Mutating a nanobody against a Paenibacillus DUF2493 protein

The target was a DUF2493 domain-containing protein from Paenibacillus, possibly a single domain of it. Its binding site combined a helical surface with neighbouring loops and the C-terminal tail.

Target sequence: MTTIAIFGSRHYPKLNLVVEYVKSLSDDTIVISRGTRGVDHVAHVTAHFRGLLSRQFPAKYNENGNSAIYLSNVQVVSEAEMLVAFWDGKSTGTLQTIEVGYQHEKPVTIYGPDGEILENPLLT

Starting nanobody: QVQLVESGGGLVQAGGSLRLSCAASERTNRFGVMGWFRQAPGKEREFVAAISRSGDNTDYADSVKGRFTISRDNNKNTISLQMNSLKPEDTAVYYCAARFLPLRNYGPDFFFHWGQGTQVTVSS

The predicted pose of the binder on its target:
């Protein structure tokens, strides 16, 4: 079983790429996300149509207040073996999750707005 | 958490030089990007310079190219900014910034760890 965090920008311009990515996953994959609109929601729904396990770790503002987003990010990153982000090139929320991933030394793949993989460090 | 501390600011005449340093509570080679920003009174914080994890890749704002040099000090676990040919327009509070994420987007919203700043004043 491989646990993959799939997340990204609320307004990612090519959500069909998220669908195709999840359709390509092996049958023993667990999908996790932050549960936000856009990429995270599409990944969750697509995983369910494929019969994959899918778990969401949304920010719980009533319980955690100002820490809600950070704690959601830590939950997603801690559970995942690798991170796959679909980033519109400008949203900072997606970058916050990616930052936690790097801090925890997790493998990260970042798809840009046109579906291109962004290298690490970006554009050296 | 990550702590960044700047030093080396001060008063200098136009045409002069200063060297800023930034000490980090983490080893500096853990960060994907470290860099310098500055903020003059009444202006937005602006990018000055960045250095990659390896130190082989540096980027500069157009206004400082050829005059400023960002570098690592492996012996002191710091990064530095050598500022030459200083102009009155370089007067600002200079901030050290870092992130684990190695992307080359240098807007201030894409940095997640900040120092408290050091004042640089360039007199005519």
């Amino acid at each position: 079983m491989t646990t993959i965090a799939i997340f990204g920008s609320r307004h990612y311009p090519k959500l069909n790429l998220v669908v195709e990515y999840v359709k390509s996953l092996s049958d023993d994959t667990i999908v996790i996300s932050r549960g936000t609109r856009g990429v995270d929601h599409v990944a969750h729904v697509t995983a369910h149509f494929r019969g994959l396990l899918s778990r969401q770790f949304p920010a719980k503002y009533n319980e955690n207040g100002n820490s809600a987003i950070y704690l959601s990010n830590v939950q997603v990153v801690s559970e995942a073996e690798m991170l796959v982000a679909f980033w519109d090139g400008k949203s900072t929320g997606t970058l916050q999750t990616i930052e936690v991933g790097y801090q925890h030394e997790k493998p990260v793949t970042i798809y840009g707005p046109d579906g291109e993989i962004l290298e690490n460090p970006l554009l050296t | 958490q990550v702590q960044l501390v700047e030093s080396g600011g001060g008063l200098v005449q136009a045409g002069g030089s200063l060297r800023l340093s930034c000490a980090a509570s983490e080893r500096t080679n853990r960060f994907g990007v470290m860099g310098w920003f500055r903020q003059a009174p009444g202006k937005e914080r602006e990018f000055v310079a960045a250095i990659s994890r390896s130190g082989d890749n540096t980027d500069y704002a157009d206004s400082v190219k050829g005059r400023f040099t960002i570098s690592r000090d492996n012996n002191k676990n710091t990064i530095s900014l050598q500022m030459n040919s200083l102009k009155p327009e370089d007067t600002a509070v200079y901030y050290c910034a870092a992130r684990f994420l190695p992307l080359r987007n240098y807007g201030p919203d894409f940095f997640f760890h900040w120092g408290q700043g050091t004042q640089v004043t360039v007199s005519s």

All structures and binding outcomes here were computed, not measured. Residues are numbered sequentially along each chain, without an antibody numbering scheme. Each trial mutated the parent, meaning the best design so far.

In the starting model, CDR3 supplied most of the interface. Its F100, L101, F110, F112 and H113 met the target helix spanning T92 to Q103, while P102 to R104 reached target W87 and the tail. In CDR1, R30 formed a salt bridge with target E105.

Trial 1. F112Y, in CDR3, came out far behind in the prediction. Phenylalanine had rested against target L95, Q96 and E99, whereas the tyrosine variant could not be placed with confidence. The added hydroxyl may have lacked room or a hydrogen-bonding partner.

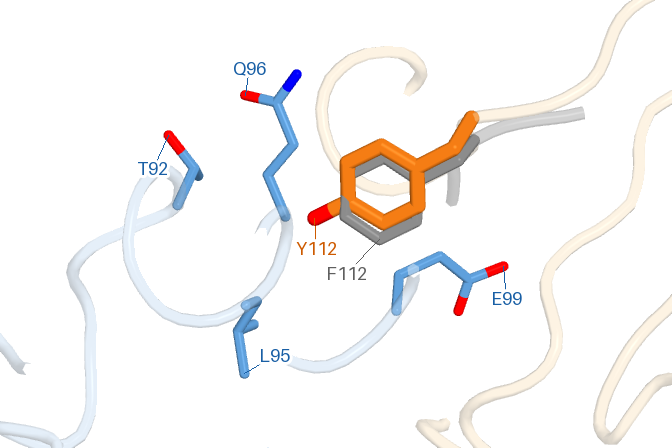
Close-up of F112Y, with the old side chain in gray, the new one in orange, and target T92, L95, Q96 and E99 in blue. Dashes in these pictures mark polar contacts in a single prediction; the text counts only contacts that most of the models share.

Trial 2. F110R, also in CDR3, left predicted binding essentially unchanged. The ring had touched target T92 and L95; arginine retained L95 and hydrogen-bonded to the backbone of target K90. Binder L101 gained contact with target E99, while binder L103 lost target W87. These exchanges apparently balanced, and the parent was kept.

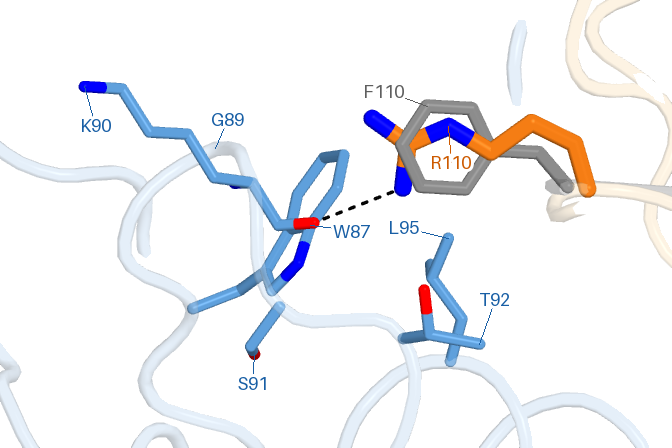
F110R beside target K90, T92 and L95.

Trial 3. The CDR3 mutation N105R was predicted to boost binding. Asparagine had only grazed target W87, but arginine formed a hydrogen bond to the backbone of target G89. Its longer reach probably outweighed a lost contact between binder P102 and target N120. This variant became the parent.

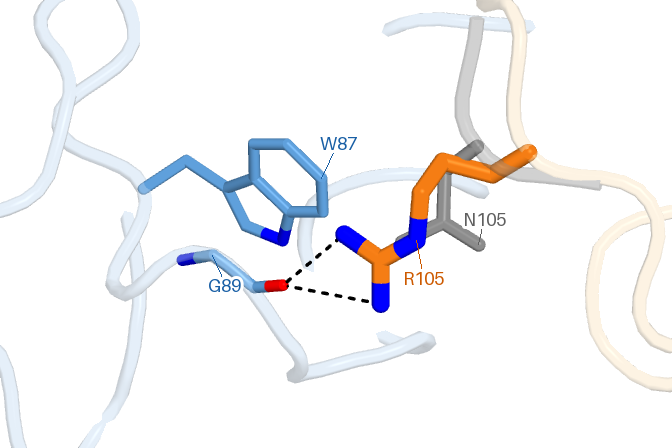
N105R with target W87 and G89.

Trial 4. With F100L in CDR3, the modelled interface deteriorated sharply. Phenylalanine had lain against target E99, Y102 and Q103, with its backbone hydrogen-bonded to E99. Leucine yielded no reliable binding arrangement, suggesting that a smaller, branched hydrophobic group could not replace the flat ring.

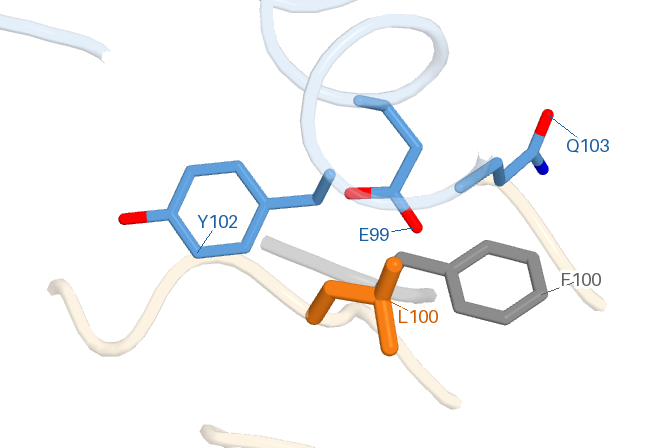
F100L with target E99, Y102 and Q103.

Trial 5. R104K, in CDR3, came out about level in the prediction. In the parent, arginine only brushed target P121 and L122; lysine kept the positive charge and settled against L122. That contact brought no clear advantage, so arginine stayed.

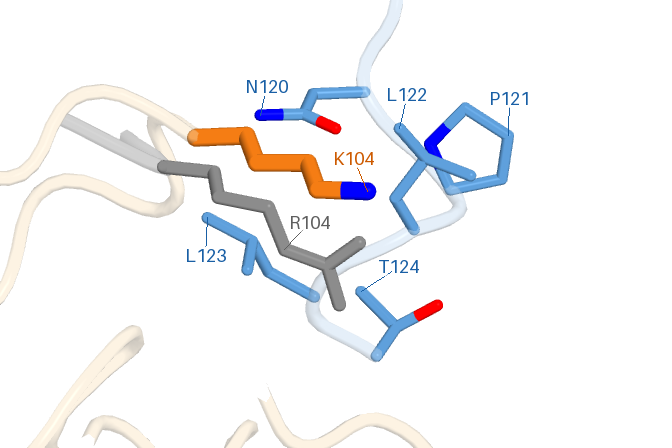
R104K along target residues N120 to T124.

Trial 6. L103G removed a CDR3 side chain and was predicted to stabilize the complex greatly. Leucine had leaned on target W87, whereas glycine only skimmed target L122 and L123, and the nanobody shifted position. Binder R99 and L101 now contacted target L122, and binder R104 formed a backbone-to-backbone hydrogen bond with it, although R105 lost its bond to target G89. Glycine's small size and flexibility plausibly let the loop settle against the tail. L103G joined N105R in the parent.

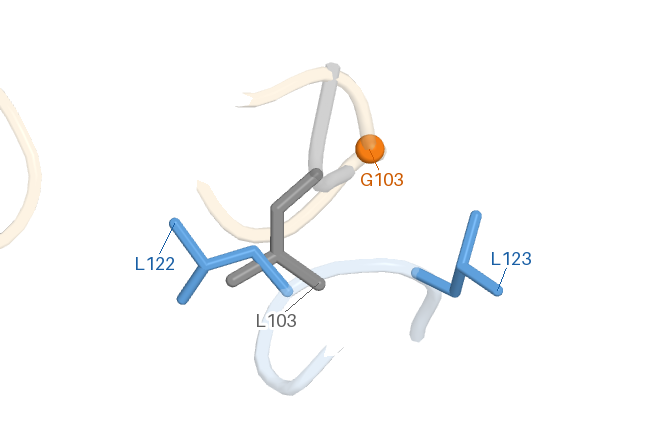
L103G near target L122 and L123, with the old binder superimposed on the new pose.

Trial 7. F100R was expected to hurt binding severely. Arginine preserved the contacts with target E99, Y102 and Q103, including the backbone hydrogen bond. Elsewhere, binder F110 gained target T92, but binder R30 lost its bond to target Q103, and binder L101 and P102 lost target E99 and Y102, respectively. The aromatic ring may therefore have helped hold the surrounding interface in place.

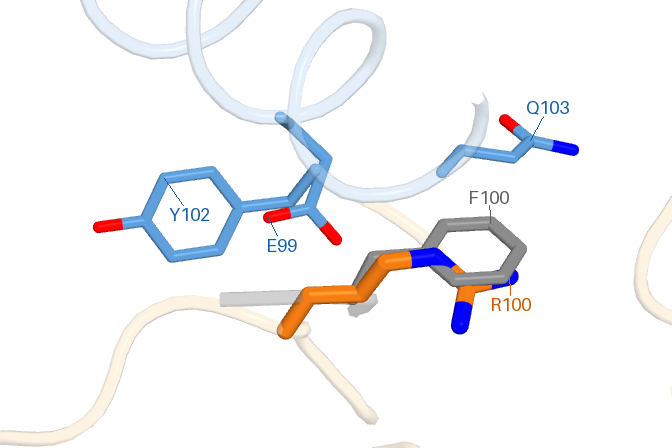
F100R beside target E99, Y102 and Q103.

Trial 8. The modelled interface improved with L101I in CDR3. Isoleucine kept leucine's contacts with target I98, E99, Y102 and L122 and the backbone hydrogen bond to E99, while adding target L95 and P121. Binder Q1 lost touch with target Y70. Branching closer to the backbone seemed to fit this largely hydrophobic patch better, and L101I was carried forward.

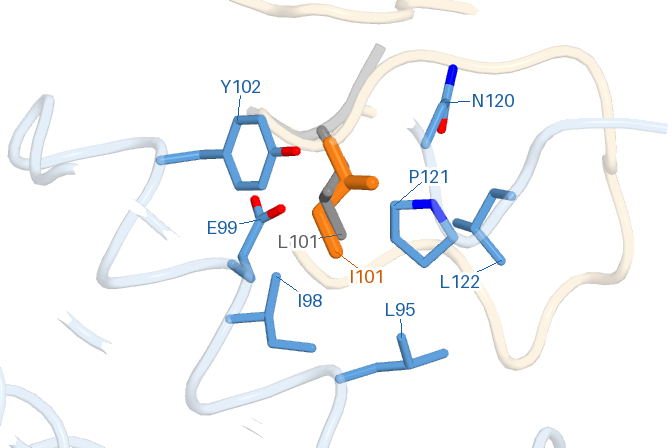
L101I among target L95, I98, E99, Y102, P121 and L122.

Trial 9. G103Y was predicted to diminish binding greatly. Glycine had scarcely touched the tail; tyrosine pressed against target W87 and P121, and the nanobody moved. Binder P102 gained target L122, but binder R99 and I101 both lost it, and I101 also lost target P121. Bulk here apparently displaced neighbouring residues from the tail.

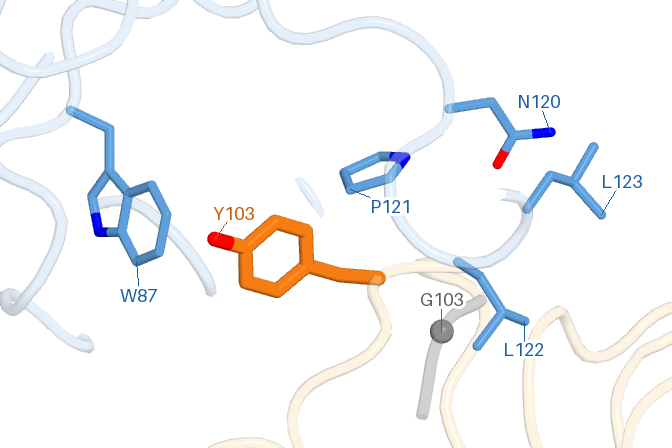
G103Y with target W87 and N120 to L123.

Trial 10. F100L, now tested alongside L101I, L103G and N105R, again fell far behind in the prediction. The parent's ring still met target E99, Y102 and Q103, and the leucine variant again lacked a dependable modelled complex. The intervening mutations had evidently not made that ring dispensable.

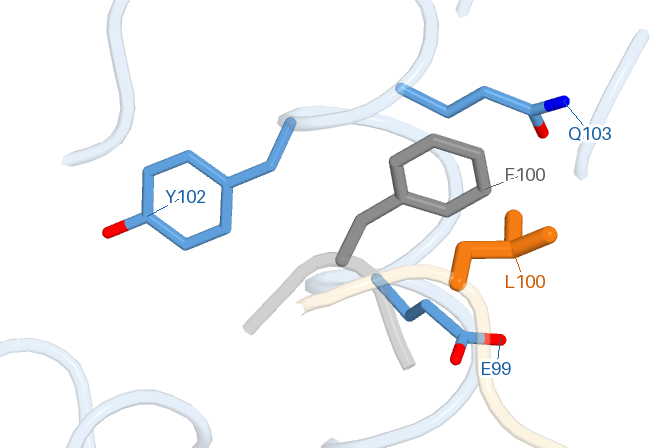
F100L next to target E99, Y102 and Q103.

Trial 11. F112K was predicted to destabilize the complex severely. Phenylalanine had covered target L95, Q96 and E99, and with lysine the nanobody could not be positioned reliably. Although lysine can pair with glutamate, the nearby E99 apparently could not compensate for the lost ring.

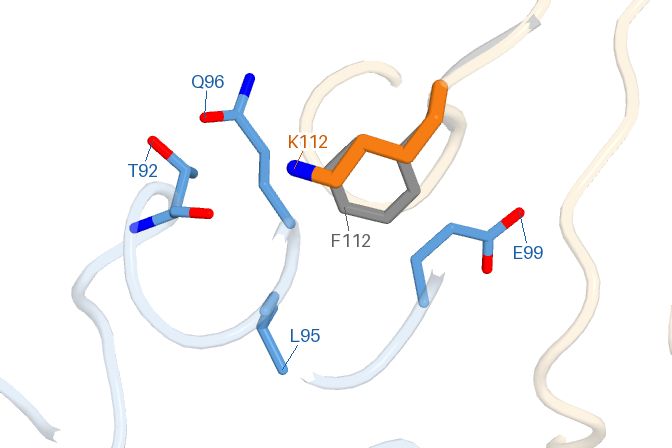
F112K with target T92, L95, Q96 and E99, the variant overlaid on the earlier design's pose.

Trial 12. With R105F, the modelled interface deteriorated markedly. By this stage arginine lay along target L122, L123 and T124, with a main-chain hydrogen bond to the L122 backbone. Phenylalanine touched only L122 and lost that bond. A rigid ring probably followed the tail less well than a long, flexible side chain.

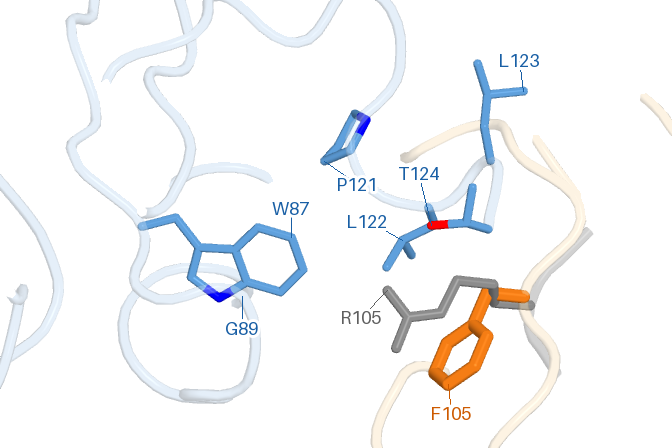
R105F with target W87, G89 and P121 to T124.

Trial 13. R99W, near the start of CDR3, was expected to hurt binding badly. Binder R99 had rested on target L122, and no trustworthy arrangement emerged with tryptophan. Its bulky ring may not have fitted, though there were no new contacts to confirm this.

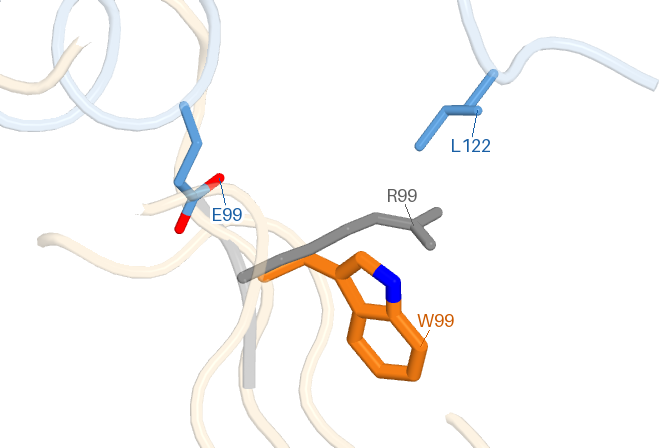
R99W near target E99 and L122, the variant overlaid on the earlier design's pose.

Trial 14. In the prediction, F112I came out far behind the parent. Isoleucine retained target Q96 and E99 but no longer reached L95, while binder D109 gained contact with target T92. Losing the hydrophobic contact with L95 was a likely cost of the shorter side chain.

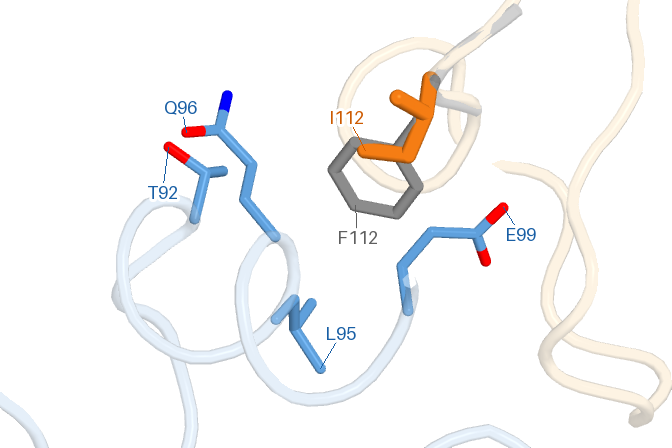
F112I beside target T92, L95, Q96 and E99.

Trial 15. F112L was predicted to diminish binding sharply. Leucine likewise kept target Q96 and E99 and lost L95. The backbone of binder P102 gained a hydrogen bond to target N120, but the salt bridge from binder R30 to target E105 disappeared. Together with the tyrosine, lysine and isoleucine results, this suggested a need for both phenylalanine's shape and its nonpolar character.

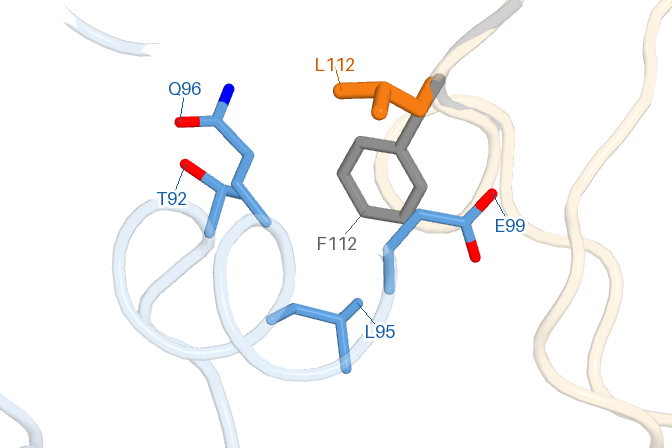
F112L with target T92, L95, Q96 and E99.

Trial 16. G103S was predicted to destabilize the complex strongly. Serine, like glycine, hardly touched the target. However, binder R104 and R105 lost their backbone hydrogen bonds with target L122, and binder R99 lost contact with it too. New contacts from binder R104 to target L123 and from binder F110 to target W87 did not compensate. Even a small side chain seemed to disturb the loop conformation that glycine allowed.

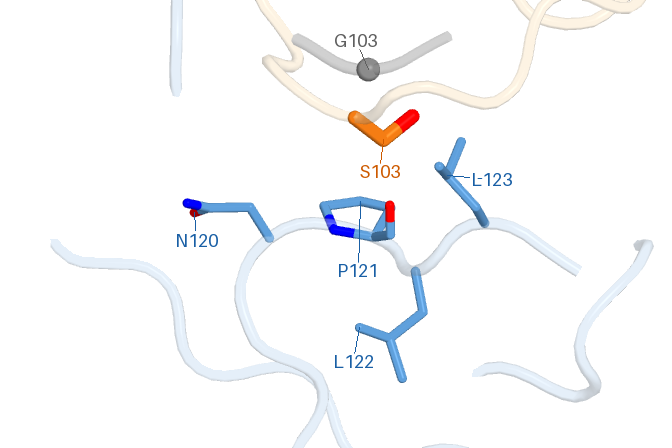
G103S along target residues N120 to L123.

Trial 17. R99K made the modelled interface deteriorate greatly. Lysine gave up arginine's contact with target L122 and only grazed target E99. Binder F110 gained target W87, but binder I101 lost target P121 and binder R105 lost target T124. Positive charge alone was apparently insufficient, and the parent was retained.

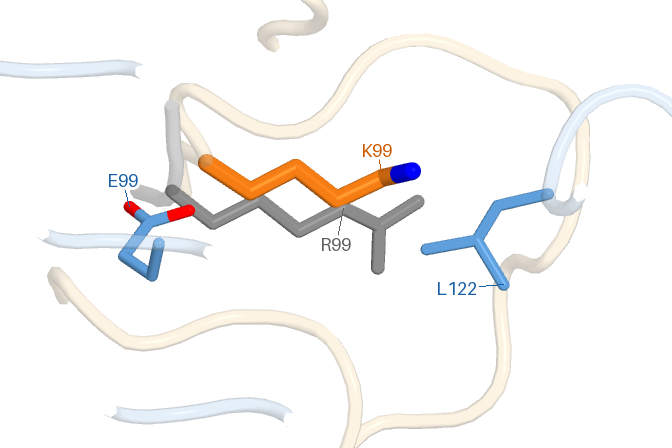
R99K with target E99 and L122.

The best design overall combined L101I, L103G and N105R. It came out far ahead of the starting nanobody in the prediction, with a confidently modelled interface.

Final sequence: QVQLVESGGGLVQAGGSLRLSCAASERTNRFGVMGWFRQAPGKEREFVAAISRSGDNTDYADSVKGRFTISRDNNKNTISLQMNSLKPEDTAVYYCAARFIPGRRYGPDFFFHWGQGTQVTVSS

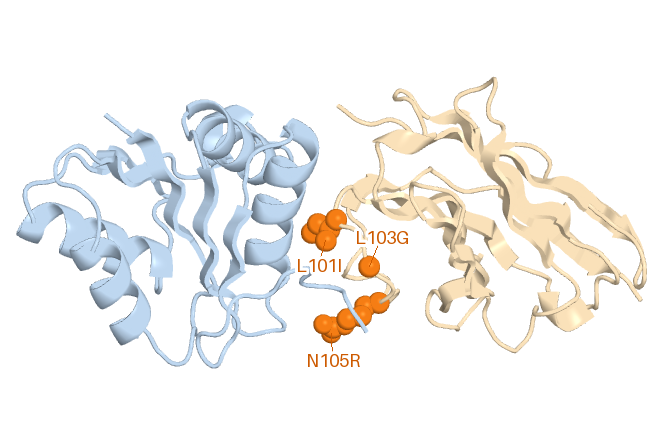
The whole final complex, with the target in pale blue, the binder in pale orange, and side chains that differ from the start as orange spheres.

The predictions favored a binder whose CDR3 engaged both the target's helix and its tail. On the helix, they favored phenylalanine at binder positions 100 and 112, with isoleucine at 101 bridging to the tail. Target E99 received hydrogen bonds from binder H113 and the backbones of F100 and I101, while binder R30 paired with target E105. Along the tail, they favored arginine at binder positions 99 and 105 and glycine at 103, which appeared to let the backbones of R104 and R105 bond to target L122.

Binder positions 104 and 110 tolerated lysine and arginine, respectively, though both were tested only before the nanobody shifted. The changes to avoid were replacing F100 or F112, even with similar residues, exchanging R99 for lysine, placing an aromatic ring at 99 or 105, and restoring a side chain at 103.